Biochemist: Which surface of the Vibrio phage gp6-like head-tail connector protein does this nanobody cover?

The target is MLDLVKVKNQCSIDDDITEHDQQLTLYLSAAKRAVENYLNRPVYWTQEEVPQDPELVPENAFVAREDTELAVLLLIGHWFAHREAVTENSVKTLPLGVSFLLDFDRDINL

The starting nanobody is QVQLQESGGGLVQAGGSLRLSCAASGSIANYMYVGWYRQAPGKQREFVAISTQHGTHYAGSVKGRFTISRDNAKNTVYLQMNSLEPEDTAVYYCNVADDYEPYWGQGTQVTVSA

Backbone model:
Amino acid sequence: MLDLVKVKNQCSIDDDITEHDQQLTLYLSAAKRAVENYLNRPVYWTQEEVPQDPELVPENAFVAREDTELAVLLLIGHWFAHREAVTENSVKTLPLGVSFLLDFDRDINL
Amino acid sequence: QVQLQESGGGLVQAGGSLRLSCAASGSIANYMYVGWYRQAPGKQREFVAISTQHGTHYAGSVKGRFTISRDNAKNTVYLQMNSLEPEDTAVYYCNVADDYEPYWGQGTQVTVSA
């Protein structure tokens, strides 16, 4: 499960240091959006988020796995190391090592 | 340009163990991640195990049975596979990735008989 503890570990920040919490929370939200856009399918980040009524679940829905979560963490670490402002262009242009983790689960439209 | 060579695959009965090795032609110490994927007949290639400087990550189907490790002095990545099941039958691919490029081996066949 993605949480701020895992994000701080990825960025080499001790859990009790809160100076970057707001920025890391923004990066986590943005990284999730970037992954969702790249996969091109609805994403549930935990099994608990999946609606119990199967009629409410899109046919191409995807439940995040450990490699999906690792892609988010790698992206946040990349942005934090470079102190990059996150924009719509940032979420559309993934580093190739990160995009590779996602390629096999991508819903490719023609 | 790193080259990767897998070895250690073969035929094993269910419940058995295998250790896969992936020898790299250059240093693996500074890659974003090193990992193992697999592809069963008629299926897409899937995630098995990945190691980063911050920890290891396993597919749910192999967690507790498989262990990824590496020896940076030998530039080698390992996958210890215990309690093998017929569903683990696949070609196993090692990979490494930096910020910009993934690199793949050619794969090694693992076959688990009932």
């Amino acid at each position: 499960m993605l949480d701020l503890v895992k994000v701080k570990n990825q960025c080499s920040i001790d859990d009790d240091i809160t100076e970057h919490d707001q920025q890391l929370t923004l990066y986590l939200s943005a990284a999730k959006r970037a992954v969702e856009n790249y996969l091109n399918r609805p994403v549930y980040w935990t099994q608990e988020e999946v609606p119990q009524d199967p009629e409410l679940v899109p046919e191409n829905a995807f439940v995040a796995r450990e490699d999906t979560e690792l892609a988010v963490l790698l992206l946040i670490g990349h942005w934090f190391a470079h102190r990059e402002a996150v924009t719509e262009n940032s979420v559309k242009t993934l580093p190739l090592g990160v995009s590779f983790l996602l390629d096999f689960d991508r819903d490719i439209n023609l | 340009q790193v080259q990767l060579q897998e070895s250690g695959g073969g035929l094993v009965q269910a419940g058995g163990s295998l250790r896969l090795s992936c020898a790299a032609s250059g240093s693996i110490a500074n890659y974003m991640y090193v990992g193992w994927y697999r592809q069963a007949p008629g299926k897409q290639r899937e995630f098995v195990a990945i190691s980063t400087q911050h920890g290891t990550h396993y597919a749910g189907s192999v967690k507790g049975r498989f262990t990824i490790s590496r020896d940076n002095a030998k530039n080698t990545v390992y996958l210890q596979m215990n309690s093998l099941e017929p569903e683990d039958t696949a070609v196993y691919y090692c990979n490494v990735a930096d910020d910009y490029e993934p690199y793949w081996g050619q794969g090694t066949q693992v076959t688990v008989s009932a």

Structural biologist: A largely hydrophobic patch of helix and loop, including target Leu70, Leu74, Gly97 and Phe100, with polar Gln10 and Asp67 alongside. Numbering runs sequentially along each chain, without an antibody scheme. Every structure and binding outcome here is computed, not measured.

Biochemist: The mutations are all in the nanobody, and the best design so far is our baseline. What does p.Tyr33Lys/p.Asp98Glu do?

Structural biologist: Predicted affinity falls sharply. In CDR1, Tyr33 packs against target Leu74, Gly97 and Leu101 and hydrogen-bonds to the Gly97 backbone, while CDR3's Asp98 only grazes Gly97. The variant has no reliable pose. Lysine's charge probably suits this greasy patch poorly, though neither mutation is isolated.

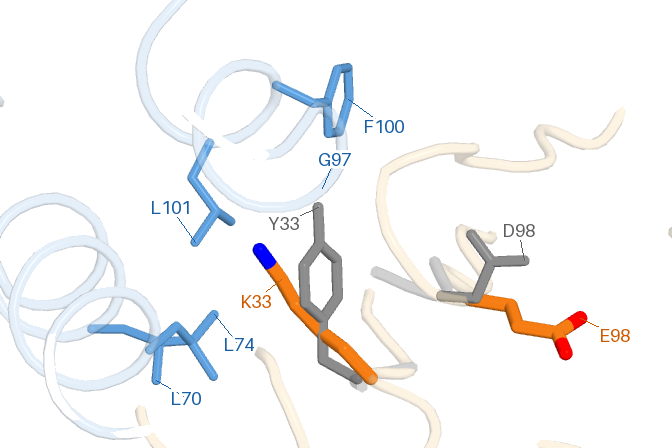
Binder p.Tyr33Lys/p.Asp98Glu, overlaid on the baseline pose near target Leu74, Gly97 and Leu101, with old side chains gray, new ones orange and target residues blue. Only one of the repeated predictions is pictured each time, with dashes for its possible hydrogen bonds; the text counts only contacts that most of the models share.

Biochemist: And p.Tyr33Leu/p.His54Tyr?

Structural biologist: The modelled interaction gets weaker, and its geometry is uncertain. Leucine keeps position 33 hydrophobic but lacks the ring and hydroxyl. Tyrosine replaces a CDR2 histidine that hydrogen-bonds to the backbone of target Asn9 and Gln10. Either could be responsible.

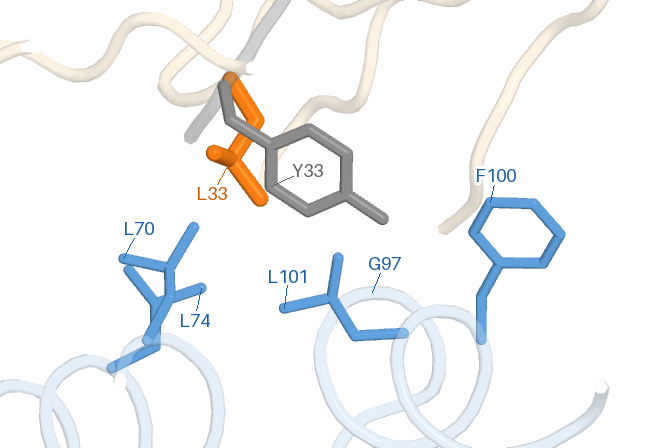
Binder p.Tyr33Leu, overlaid on the baseline pose near target Leu74, Gly97 and Leu101.

Biochemist: What about p.His57Val/p.Glu101Trp?

Structural biologist: Predicted affinity rises, so this becomes the baseline. In CDR2, His57 rests on target Leu70, while valine touches both Leu70 and Glu66, plausibly a better nonpolar fit. In CDR3, Glu101 skims target Leu96 and tryptophan makes no lasting contact, though it could contribute indirectly.

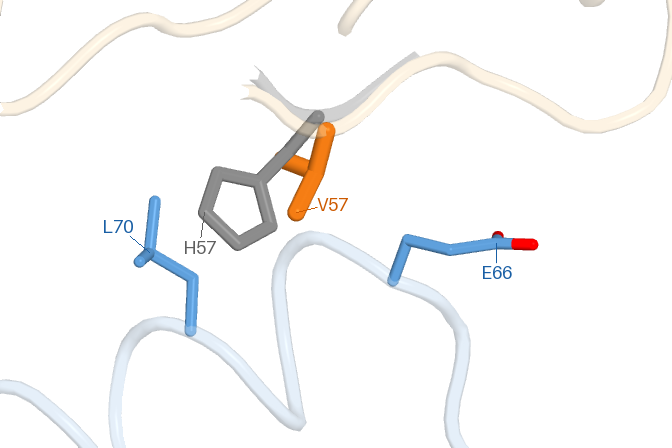
Binder p.His57Val beside target Glu66 and Leu70.

Biochemist: How does p.Tyr33Phe/p.Tyr58Arg compare?

Structural biologist: Predicted affinity is about the same, and the baseline stays. Phe33 loses the hydrogen bond to target Gly97 but keeps Leu74 and Leu101 and adds Phe100, while binder Asp98 gains a backbone bond to Gly97. The ring may matter more than its hydroxyl here. CDR2's position 58 only brushes target Glu66 either way.

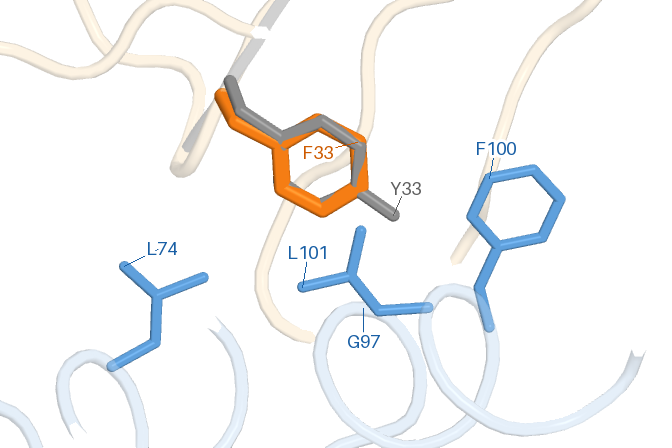
Binder p.Tyr33Phe among target Leu74, Gly97, Phe100 and Leu101.

Biochemist: And p.Tyr58Met/p.Asp98Gly?

Structural biologist: The modelled interaction is essentially unchanged, so neither is kept. Met58 is as peripheral as the tyrosine. Gly98 forms a backbone hydrogen bond with target Gly97, while binder Met32 trades target Leu74 for Pro95. Neither replaced side chain seems essential.

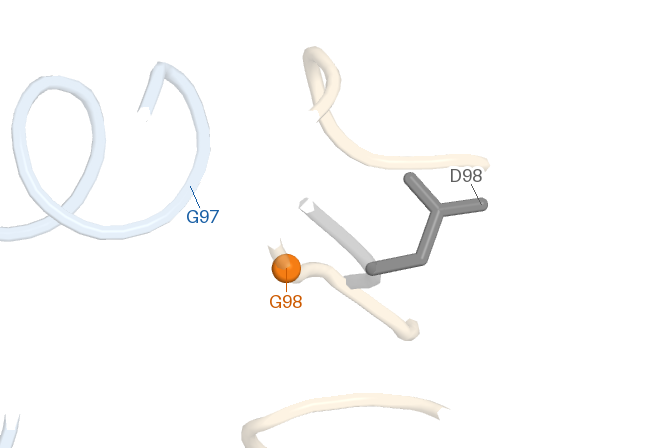
Binder p.Asp98Gly beside target Gly97.

Biochemist: What happens with p.His54Asn/p.Val57His?

Structural biologist: This is expected to be a much weaker binder, and it cannot be placed with confidence. Asparagine is shorter than histidine and may miss the backbone of target Asn9 and Gln10. Restoring His57 also undoes part of the earlier winning pair.

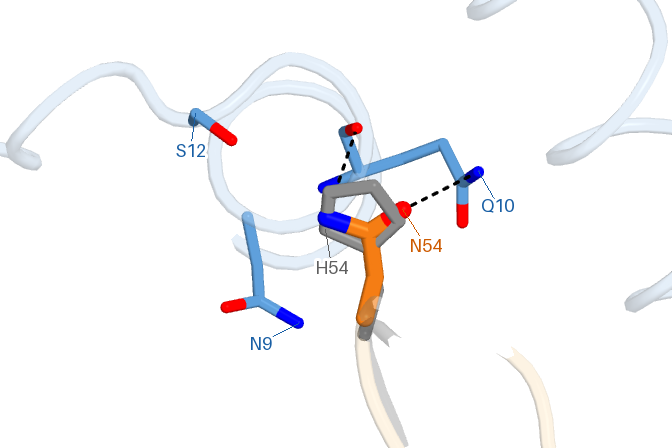
Binder p.His54Asn near target Asn9, Gln10 and Ser12.

Biochemist: What of p.Tyr33Phe/p.Thr52Gly/p.Tyr100Phe?

Structural biologist: Predicted affinity decreases steeply, with no dependable pose. Phe33 is tolerated in an earlier trial, and CDR3's Tyr100 hardly touches target Leu96. That casts suspicion on glycine, which removes the CDR2 threonine side chain lying against target Leu70 and may loosen the loop.

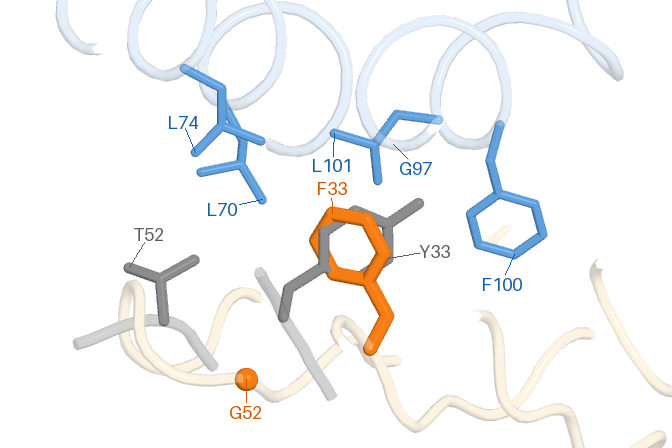
Binder p.Tyr33Phe/p.Thr52Gly near target Leu70, Leu74 and Phe100.

Biochemist: Where does p.Val57Tyr/p.Asn95Val leave us?

Structural biologist: With a new baseline, as the modelled interaction gets stronger. Tyr57 gives up valine's contact with target Glu66 but spans Leu70 and Leu73, and the binder's Tyr58 backbone now hydrogen-bonds to Glu66. A broad ring plausibly covers those leucines better. At the base of CDR3, position 95 just grazes target Phe100 before and after, so its share is unclear.

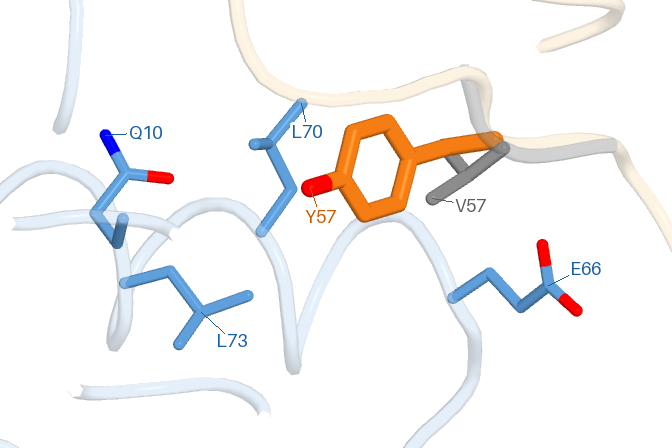
Binder p.Val57Tyr near target Glu66, Leu70 and Leu73.

Biochemist: And p.Asp98Glu/p.Asp99Lys, both in CDR3?

Structural biologist: Predicted affinity falls. Position 98 stays marginal, while the backbone bond from position 99 moves from target Leu96 to Gly97. The nanobody shifts, gaining hydrogen bonds to target Arg65 and Asp67, but its Met32 leaves target Leu74, Gly97 and Val98. A later trial tolerates that same loss, so these contacts alone don't explain the decline.

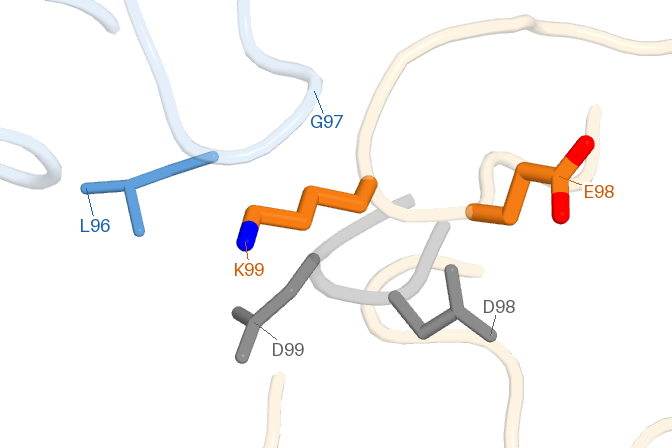
Binder p.Asp98Glu/p.Asp99Lys beside target Leu96 and Gly97.

Biochemist: How does p.Thr56Lys/p.Tyr57Gly fare?

Structural biologist: The modelled interaction gets far weaker, and no convincing pose emerges. CDR2's Thr56 scarcely meets target Glu66, whereas glycine strips away the ring covering target Leu70 and Leu73. That lost packing is the likelier cause.

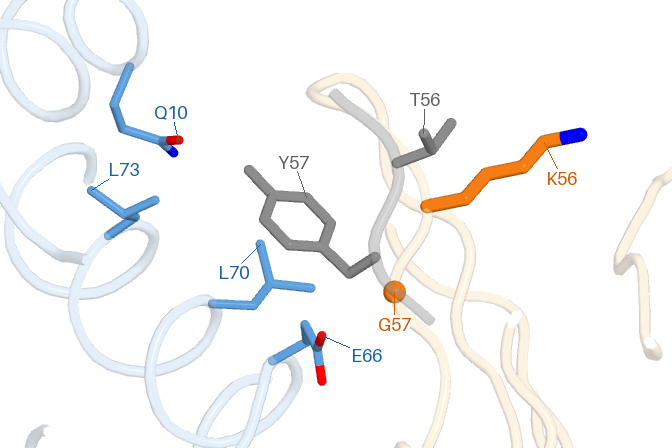
Binder p.Thr56Lys/p.Tyr57Gly near target Glu66, Leu70 and Leu73.

Biochemist: What about p.Thr52Val/p.His54Val?

Structural biologist: Predicted affinity decreases greatly. Val52 sits on target Leu70 just as threonine does. Val54 still touches target Gln10, but histidine's hydrogen bonds to Asn9 and Gln10 are gone, and extra packing on target Glu66 and Phe104 apparently fails to compensate. Position 54 seems to need a polar side chain with some reach.

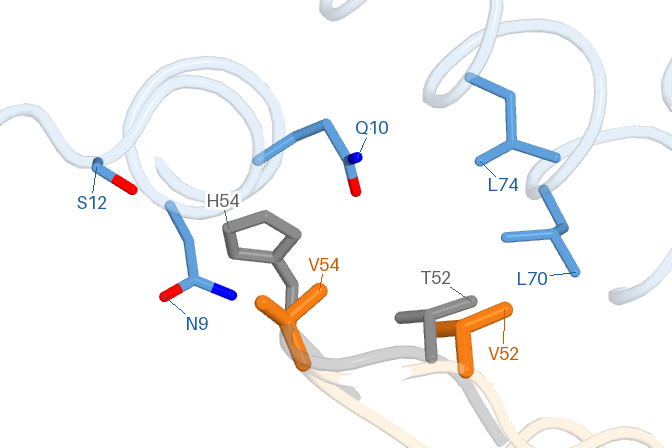
Binder p.Thr52Val/p.His54Val near target Asn9, Gln10 and Leu70.

Biochemist: And p.His54Gln/p.Thr56Ile?

Structural biologist: This is expected to be a stronger binder, and both mutations carry forward. Gln54 leaves target Asn9, hydrogen-bonds to Gln10 and the Leu74 backbone, and packs against Leu74 and Gly77. Its flexible amide seems suited to bridging them, while Ile56 has no stable contact. The pose shifts too: binder Tyr33 bonds to the target's Leu96 backbone and framework Tyr37 to target Asp67, while binder Met32 again loses Leu74, Gly97 and Val98.

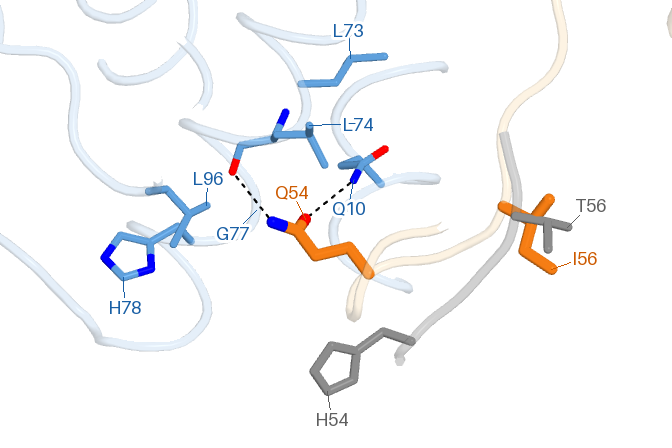
Binder p.His54Gln/p.Thr56Ile near target Gln10, Leu74 and Gly77, with the old binder overlaid on the new pose.

Biochemist: What does p.Tyr57Met/p.Asp98Ser do?

Structural biologist: Predicted affinity falls a long way, leaving no trustworthy pose. In this baseline, Tyr57 hydrogen-bonds to target Gln10 and packs against Gln10, Leu70 and Leu74. Methionine offers neither ring nor hydroxyl, which probably matters more than changing the peripheral Asp98.

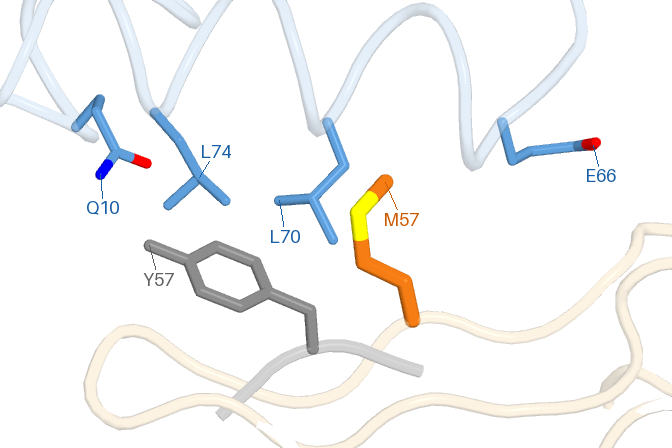
Binder p.Tyr57Met near target Gln10, Leu70 and Leu74.

Biochemist: And p.Tyr33Arg/p.Asp98Leu?

Structural biologist: The modelled interaction gets much weaker. Arg33 keeps tyrosine's bond to the target's Leu96 backbone and its packing on Leu96, Gly97 and Phe100, so those contacts don't explain it. Burying a charge there may be costly. Leu98 loses even the slight touch on target Gly97, and the framework loses contacts with target Arg65 and Glu66.

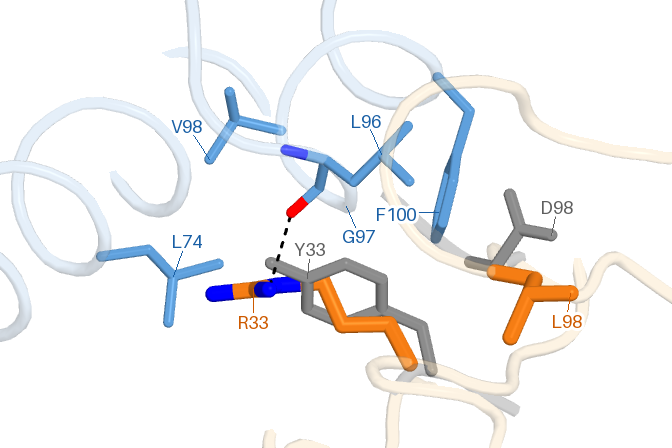
Binder p.Tyr33Arg/p.Asp98Leu near target Leu96, Gly97 and Phe100.

Biochemist: How about p.Gln53Glu/p.Asp99Glu/p.Pro102Ala?

Structural biologist: Predicted affinity increases, and all three join the baseline. CDR2's position 53 has no persistent contact either way. Glu99 loses aspartate's backbone bond to target Gly97, and CDR3's Ala102 touches target Phe100 as proline does. Binder Tyr33 regains target Leu74, which may help, but the contacts offer no clear explanation.

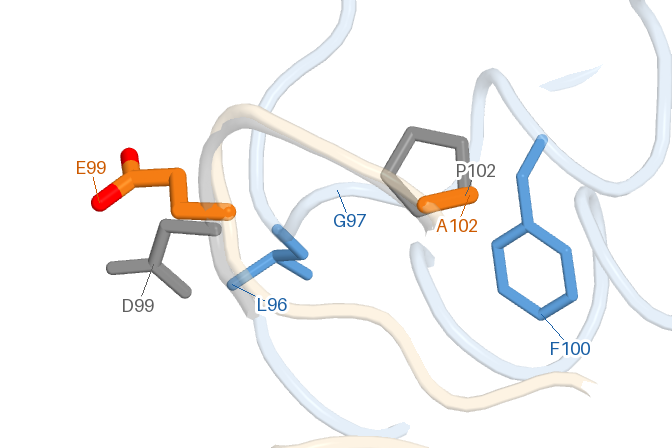
Binder p.Asp99Glu/p.Pro102Ala near target Leu96, Gly97 and Phe100.

Biochemist: What comes of p.Tyr33His/p.Ala97Pro?

Structural biologist: A large decrease in predicted affinity. His33 keeps the bond to the target's Leu96 backbone, but packs only on Gly97, losing Leu74, Leu96 and Phe100. The smaller, more polar ring probably covers this patch poorly. In CDR3, Pro97 adds target Gly97 to alanine's contact with Phe100, but may distort the loop, as binder Ala102 leaves Phe100.

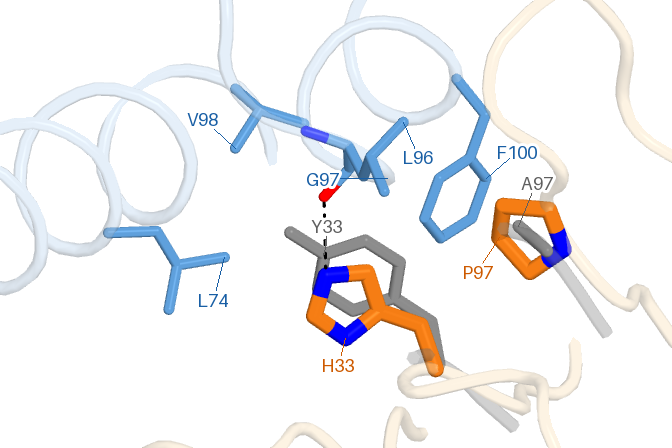
Binder p.Tyr33His/p.Ala97Pro near target Leu74, Leu96, Gly97 and Phe100.

Biochemist: And p.Gln54His/p.Tyr57His/p.Val95Asn?

Structural biologist: Restoring these starting residues is expected to give a far weaker binder. His54 returns to the backbone of target Asn9 and Gln10, abandoning Leu74 and Gly77. His57 keeps target Leu70 but exchanges Gln10 and Leu74 for Glu66, while Asn95 still touches target Phe100. The pose shifts, drawing binder Met32 and Tyr33 off target Leu96. Gln54 and Tyr57 may therefore hold the favored orientation together.

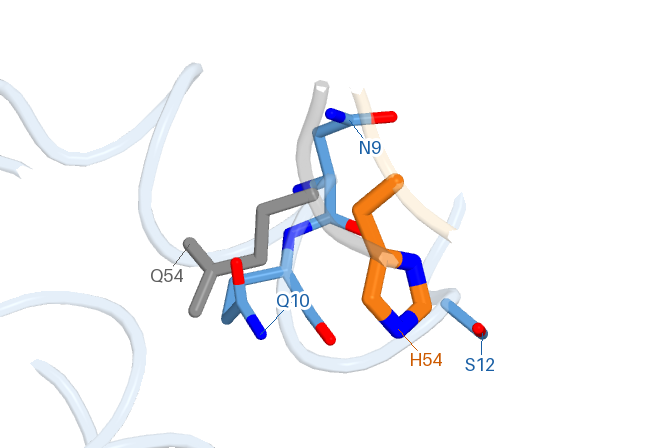
Binder p.Gln54His near target Asn9 and Gln10, with the old binder overlaid on the new pose.

Biochemist: Which design is best overall?

Structural biologist: The one carrying p.Gln53Glu/p.His54Gln/p.Thr56Ile/p.His57Tyr/p.Asn95Val/p.Asp99Glu/p.Glu101Trp/p.Pro102Ala. Its predicted affinity is far above the starting design's, and its interface is confidently modelled.

Its sequence is QVQLQESGGGLVQAGGSLRLSCAASGSIANYMYVGWYRQAPGKQREFVAISTEQGIYYAGSVKGRFTISRDNAKNTVYLQMNSLEPEDTAVYYCVVADEYWAYWGQGTQVTVSA

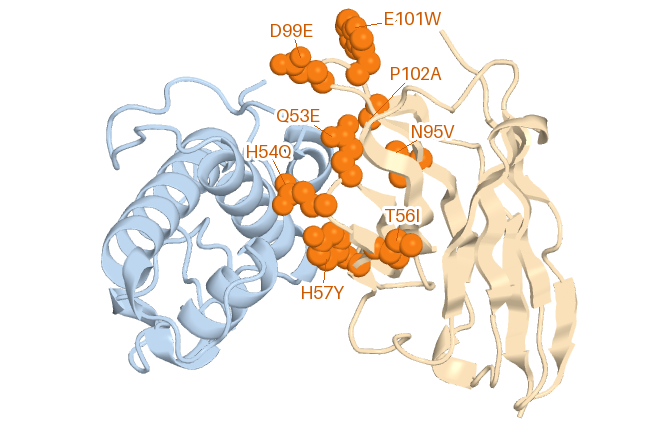
The final complex, with the target pale blue, the binder pale orange and side chains that differ from the start as orange spheres.

Biochemist: So what does this target want from a binder?

Structural biologist: The predictions favor a large aromatic ring at binder position 33, against target Leu74, Leu96, Gly97 and Phe100. They also favor Tyr57 over target Leu70 and Leu74, with Tyr57 and Gln54 both hydrogen-bonding to target Gln10. Binder Ile50 and Thr52 add packing on the leucines, and small nonpolar side chains at 95, 97 and 102 meet target Phe100. In the framework, Tyr37 and Phe47 engage target Asp67, while Arg45 and Trp104 cover target Phe104.

The predictions disfavor variants with a charged residue, leucine or histidine at 33, with asparagine, valine or tyrosine at 54, with glycine at 52, or with Tyr57 replaced by glycine, methionine or histidine. Since every trial combines mutations, these single-position preferences remain inferences.